Client: The target is a relaxase/mobilization nuclease domain-containing protein from the Pseudomonas syringae group.

Target sequence: MIIKEVPRIKPNTKNLAKYVLAKAERISGNIPINMSNIQESAGEIQNSFNSRLTAKQKSNEMHYIVSFEEQHQEITDDKLLLLGNELVKKHFGDNRNFLIAVHRDTKNPHLHLVMENRDFDNKPFYKKDNYRGLESLAQTLEKKILAKK

Starting minibinder: MSERERAIYEILSRLDEELIRFGERLGLDELVAIAYSLAAQIDDEEILRELRRKLEERARRSTDPEERRAYEEMARAVEEARRARQ

Predicted starting complex, target first:
């Protein structure tokens, strides 16, 4: 299992949300989504995320991709979403708006994690040794959730 | 360097870096997802057209078949992201 942050070069929360939702096999998170109107839902996600922007920020989004390997092709969407929810809760914190999507449009499944940078207390996400901590948690969760088969 | 040129350079540099790591930890699926996700940030169609052309050029220059395919698939992802905005 490999986790990568997608850098914010010219962030556009609406376009990111449209993409992530349009290709999703399944979704999870704490954001209301109407899959019958993805364009409206993506607009509402952008408005919600932008409501926490400060004058110094270009966007309030974080975007991570969680990629699974060939041995995990047959893992259920329920287990992938469980793993994604645990990553968000334990590493990023769920005191923020977040969306998790399962994509299977490539050979191996992957998750998109789309999260607010500023939480509900308006605190930006910060974690010392963020990438190393995220990898360690991911390995633990992989053993607990995916290896049971 | 113009704003457009800078955005193209930053995206290409990141995709080249991810491709270098391809044989270590990333597969083709991850490269495609990253390429699409970076392209989805862009609202300027000319940036996306130029990005596609530069990725296709990298594919043509590649002597490694796996590298060539990776650039081709990234170029397709960028084009798909561009069309999805219309």
């Amino acid at each position: 299992m490999i986790i990568k942050e997608v850098p914010r070069i010219k962030p556009n929360t609406k376009n990111l949300a449209k993409y992530v939702l349009a290709k999703a096999e399944r979704i999870s998170g704490n954001i209301p989504i109407n899959m019958s109107n993805i364009q409206e839902s993506a607009g509402e996600i952008q408005n919600s995320f932008n409501s926490r922007l400060t004058a110094k920020q270009k966007s309030n989004e974080m975007h991570y991709i969680v990629s699974f390997e060939e041995q995990h092709q047959e893992i259920t969407d329920d287990k992938l979403l469980l793993l994604g929810n645990e990553l968000v809760k334990k590493h990023f914190g769920d005191n923020r708006n977040f969306l998790i999507a399962v994509h299977r449009d490539t050979k191996n499944p992957h998750l998109h994690l789309v999260m607010e940078n500023r939480d509900f207390d308006n605190k930006p996400f910060y974690k010392k040794d963020n990438y190393r901590g995220l990898e360690s948690l991911a390995q633990t969760l992989e053993k607990k959730i995916l290896a049971k088969k | 360097m113009s704003e457009r040129e800078r955005a193209i350079y930053e995206i290409l540099s990141r995709l080249d870096e991810e491709l270098i790591r391809f044989g270590e930890r990333l597969g083709l699926d991850e490269l495609v997802a990253i390429a699409y996700s970076l392209a989805a940030q862009i609202d300027d169609e000319e940036i996306l057209r130029e990005l596609r052309r530069k990725l296709e050029e990298r594919a043509r220059r590649s002597t490694d078949p796996e590298e060539r395919r990776a650039y081709e698939e990234m170029a397709r992802a960028v084009e798909e992201a561009r069309r999805a905005r219309q």

Consultant: Every structure, and every verdict on binding, is computed rather than measured.

Client: The first candidate combines A33G, L38Y and E80D. What happens?

Consultant: Binder Ala33 rests against target His110, Leu38 against target Val6 and Pro7, and Glu80 forms a salt bridge with target Lys23. The calculation strongly disfavors the trio and finds no reliable complex. Glycine may loosen the binder's second helix and tyrosine may crowd the interface, but their effects aren't separated.

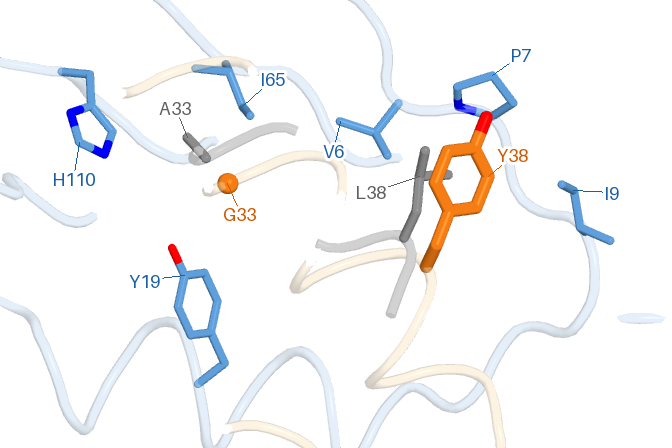
L38Y and A33G near target Val6, Pro7 and His110, with old side chains gray, new ones orange and target residues blue. Each close-up shows one of several predicted models, with close polar atoms joined by dashes; a bond that most other predictions lack is treated as absent in the text.

Client: What about R14L on the starting design?

Consultant: Arg14, in the binder's first helix, hydrogen-bonds to the backbone of target Glu5 and touches Pro7. Predicted binding is about the same, so arginine stays. Leucine meets target Pro7 and Ile9, perhaps offsetting the lost bond with nonpolar contact.

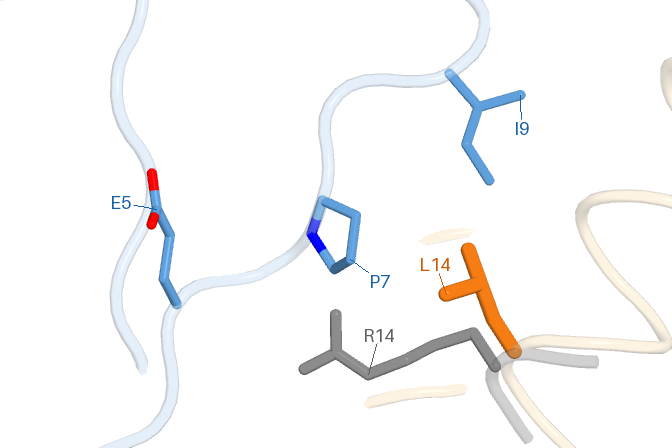
R14L beside target Glu5, Pro7 and Ile9.

Client: And A81I?

Consultant: Ala81, in the binder's fourth helix, has no consistent target contact. The change brings a large predicted gain, making this the best design so far. Isoleucine reaches target Tyr19, probably covering aromatic surface that alanine is too short to reach. The gain comes despite binder Gln41 losing some contacts.

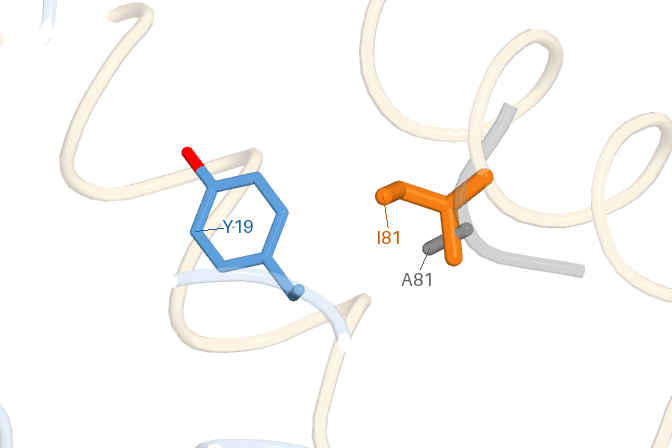
A81I beside target Tyr19.

Client: With that carried forward, what does I47K do?

Consultant: Ile47, in the binder's third helix, lies against target Lys10. The candidate is a far poorer predicted binder, with no dependable placement, and is dropped. Lysine likely replaces nonpolar contact with repulsion between positive charges.

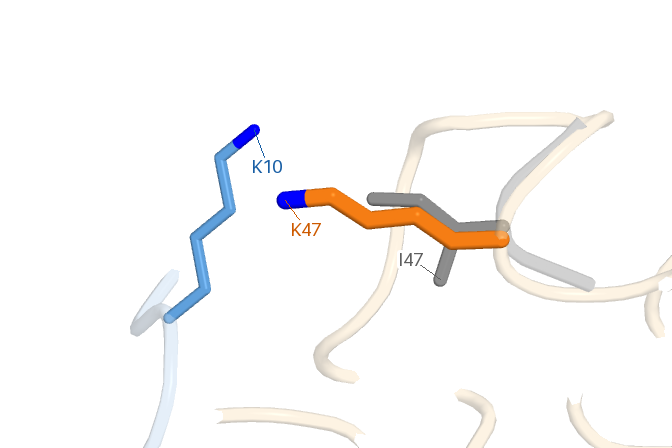
I47K beside target Lys10.

Client: How does G27I fare?

Consultant: Gly27 sits in a binder loop without a lasting target contact. The modelled interaction is essentially unchanged, so glycine remains. Isoleucine does touch target Ile2, but that contact apparently adds little.

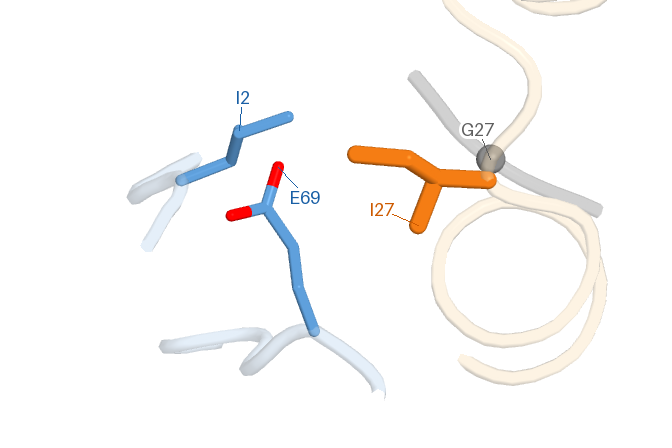
G27I with target Ile2 and Glu69.

Client: Suppose E18F, Q41D and I42F come together?

Consultant: Binder Glu18 pairs with the charge of target Lys4, Gln41 skims the target loop around Pro7, and Ile42 leans on target Lys10. The predicted loss is large, and no convincing complex emerges. Losing the salt bridge, placing an acid near backbone carbonyls or adding bulky rings could each contribute. None is kept.

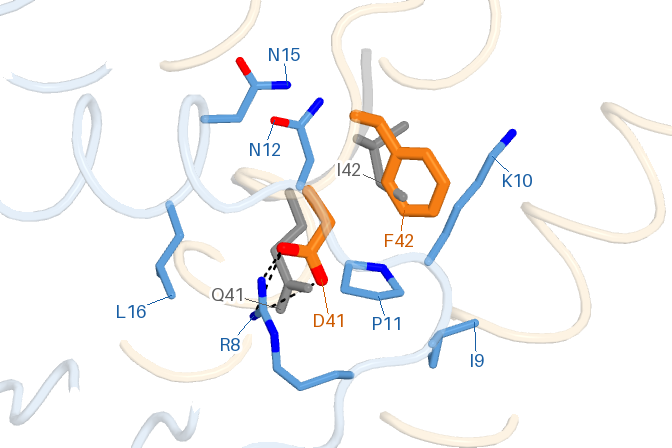
Q41D and I42F near target Arg8, Ile9, Lys10 and Asn12.

Client: What about Q41R alone?

Consultant: Gln41 ends the binder's second helix, lightly brushing that loop and target Leu16. Arginine is heavily disfavored by the calculation, leaving the binder's placement uncertain. Its length and charge may fit poorly near target Arg8 and Lys10, so the neutral amide stays.

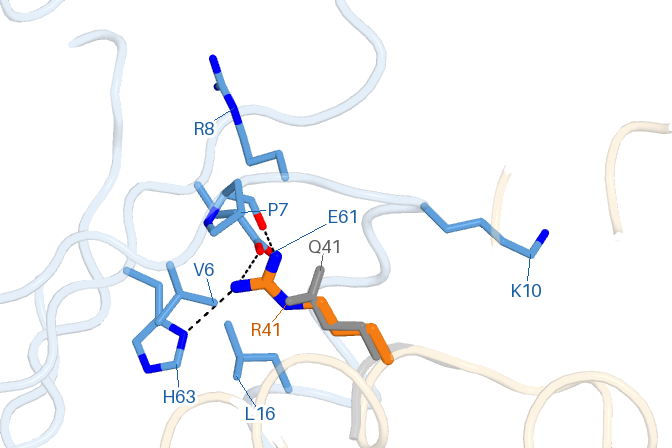
Q41R among target Pro7, Arg8, Lys10 and Leu16.

Client: And E10M?

Consultant: Glu10, in the binder's first helix, rests on target Ile9. Predicted binding holds level, and the change isn't adopted. Methionine touches the same residue, suggesting that either side chain's carbon atoms can serve.

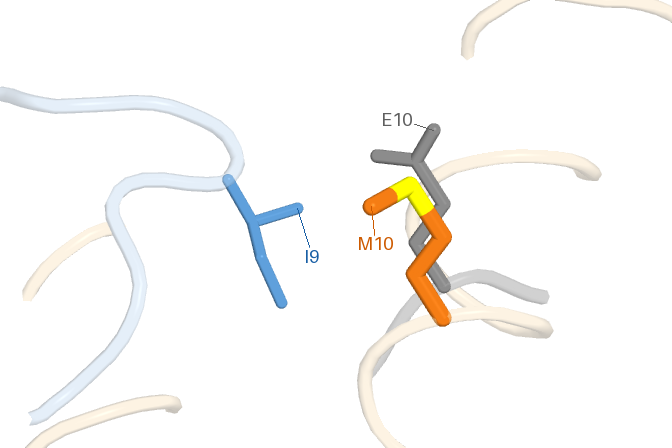
E10M beside target Ile9.

Client: What comes of E18M, L26Y and S37A?

Consultant: Binder Glu18 makes the salt bridge to target Lys4, Leu26 touches target Ile2, and Ser37 meets target Val6. The modelled interaction gets weaker, so the set is discarded. Tyr26 hydrogen-bonds to target Lys4 and Ala37 keeps the Val6 contact, but Met18 finds no steady partner, and binder Arg14 loses its backbone bond. The missing salt bridge is a plausible cause, though not an isolated one.

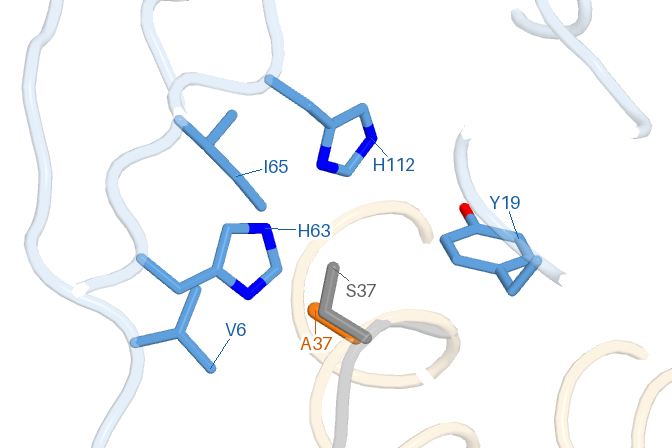
S37A near target Val6, His63 and Ile65.

Client: How about E18R, E30K and R85K?

Consultant: Besides Glu18's bridge, this involves binder Glu30, against target Ile2 and Ser67, and binder Arg85, which touches target Asn15 near the like charge of Lys18. The calculation strongly disfavors the candidate and gives no trustworthy bound arrangement. Turning two acids into bases may repel the target around Lys4, but no single change can be blamed.

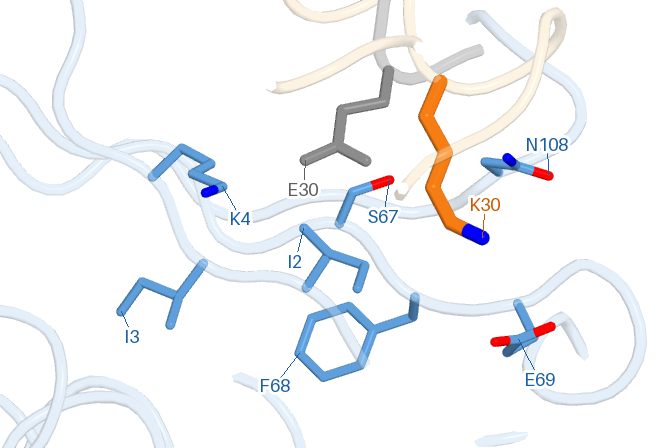
E30K near target Ile2, Lys4, Ser67 and Asn108.

Client: And E80S, I81V and R85Q, all in the binder's fourth helix?

Consultant: Glu80 pairs with target Lys23, Ile81 covers target Tyr19, and Arg85 meets target Asn15. This is a much poorer predicted binder and is set aside. Ser80 and Val81 make no steady contact, while Gln85 only grazes Asn15. The shorter side chains seem unable to span the gap to the target helix.

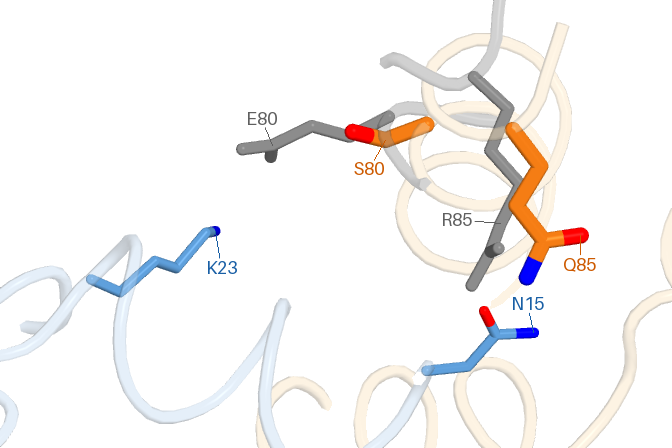
R85Q and E80S with target Asn15 and Lys23.

Client: What does A33V do?

Consultant: Ala33, in the binder's second helix, faces Ile65 and His110 on the target's strands. Valine is favored by the calculation and joins Ile81 in the best design so far. It keeps both contacts and adds target Thr106, while binder Asp29, Glu30 and Gln41 gain hydrogen bonds. Its extra methyl groups probably fill spare room against the sheet.

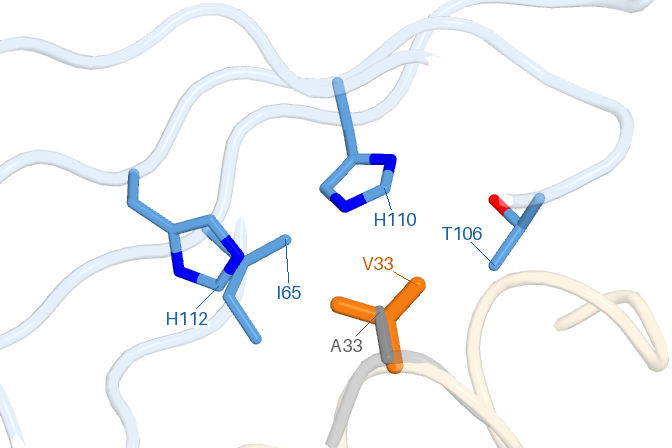
A33V among target Ile65, Thr106, His110 and His112.

Client: From there, what about A40D?

Consultant: Ala40, farther along that binder helix, touches target Tyr19. The modelled interaction gets much weaker, so alanine stays. Aspartate contacts target Asn15 and Tyr19, but binder Ile11, Asp29 and Arg85 lose interactions. Partly burying a charge without a counter-charge is the likely cost.

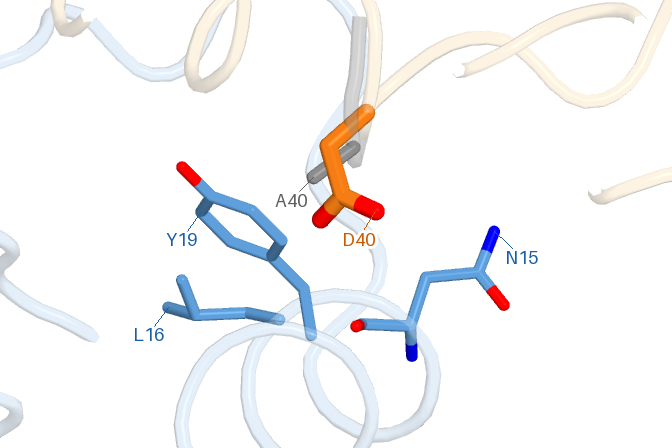
A40D beside target Asn15, Leu16 and Tyr19.

Client: And R25K, L26I and A40V together?

Consultant: In the binder loop, Arg25 grazes target Ile2 and Leu26 lies against Ile2 and Lys4, while binder Ala40 meets target Tyr19. The result is a predicted gain, and all three enter the best design so far. Val40 nestles against target Leu16 and Tyr19, its backbone hydrogen-bonding to Asn15, whereas Lys25 and Ile26 hardly reach the target. A better nonpolar fit at position 40 is plausible, but no candidate tests valine there alone.

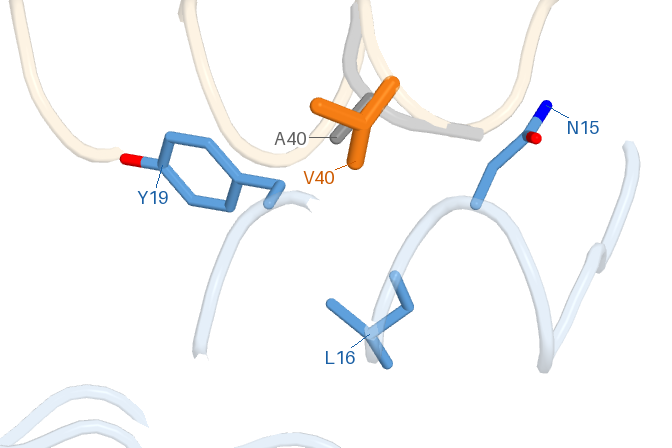
A40V beside target Asn15, Leu16 and Tyr19.

Client: What happens with G27I, L38Q and I42V?

Consultant: Binder Gly27 has no regular partner, Leu38 covers target Val6 and Pro7, and Ile42 touches target Lys10. The predicted loss is large, and nothing is kept. Ile27 reaches target Ile2, Gln38 swaps nonpolar contact for a hydrogen bond to Pro7's backbone, and Val42 scarcely meets Lys10. Binder Gln41 also loses backbone bonds, suggesting a disturbed fit along the target loop.

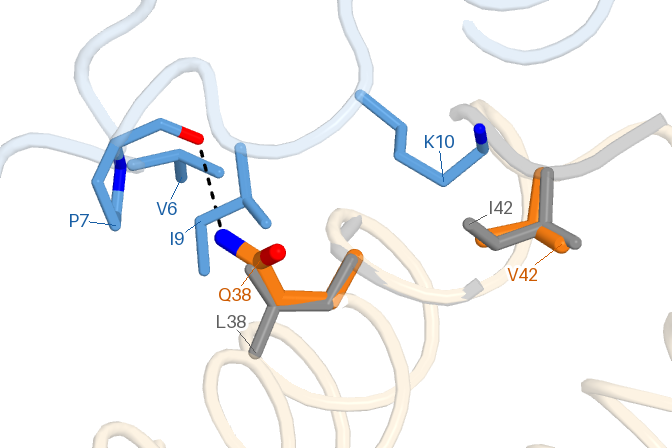
L38Q and I42V with target Val6, Pro7, Ile9 and Lys10.

Client: And L38Q by itself?

Consultant: Binder Leu38 again starts against target Val6 and Pro7. Glutamine is strongly disfavored by the calculation, so this change suffices for a large loss. It bonds to Pro7's backbone, but binder Gln41 shifts toward target Asn12 and Leu16, giving up its bonds to Pro7, Ile9 and Lys10. Leucine probably both covers a nonpolar patch and helps position Gln41.

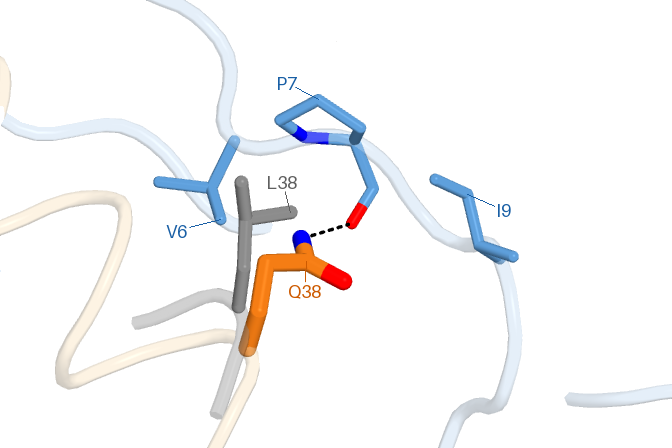
L38Q beside target Val6, Pro7 and Ile9.

Client: Which design is best overall?

Consultant: The one carrying R25K, L26I, A33V, A40V and A81I, a far better predicted binder than the start.

Its sequence: MSERERAIYEILSRLDEELIRFGEKIGLDELVVIAYSLAVQIDDEEILRELRRKLEERARRSTDPEERRAYEEMARAVEEIRRARQ

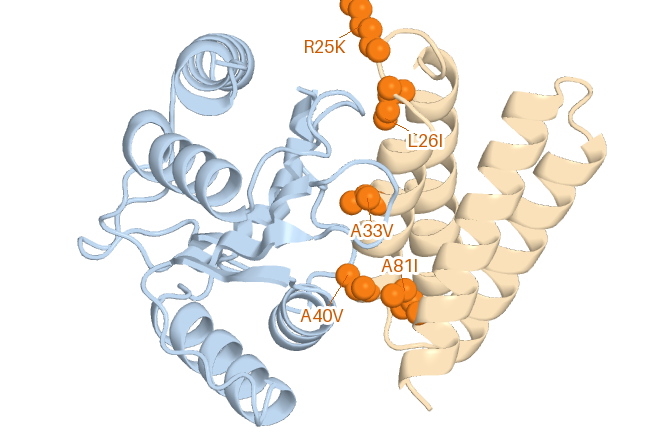
The whole final complex, with the target pale blue, the binder pale orange and side chains that differ from the start as orange spheres.

Client: What does this target want from a binder?

Consultant: The predictions favor moderately sized nonpolar side chains along the binder's second helix: Val33 against target Ile65 and His110, Leu38 against Val6 and Pro7, and probably Val40 against Leu16 and Tyr19. Isoleucine at binder position 81 gives the largest predicted gain, although its Tyr19 contact isn't a steady feature of the final model. Binder Ile11 covers target Ile9, and isoleucines at 42 and 47 appear to suit the surroundings of target Lys10.

Around these, the favored design keeps polar partners. Binder Glu18 and Glu80 pair with target Lys4 and Lys23, Glu30 bonds to target Ser67 and Asn108, and Arg14, Asp29 and the neutral Gln41 bond to the target's backbone.

The predictions argue against glutamine at binder position 38, aspartate at 40, arginine at 41 and lysine at 47. Combined changes also caution against removing those glutamates or shortening the fourth helix's contact residues. An added contact is not enough by itself: it can leave predicted binding level, as at 27, or accompany a large loss, as at 38.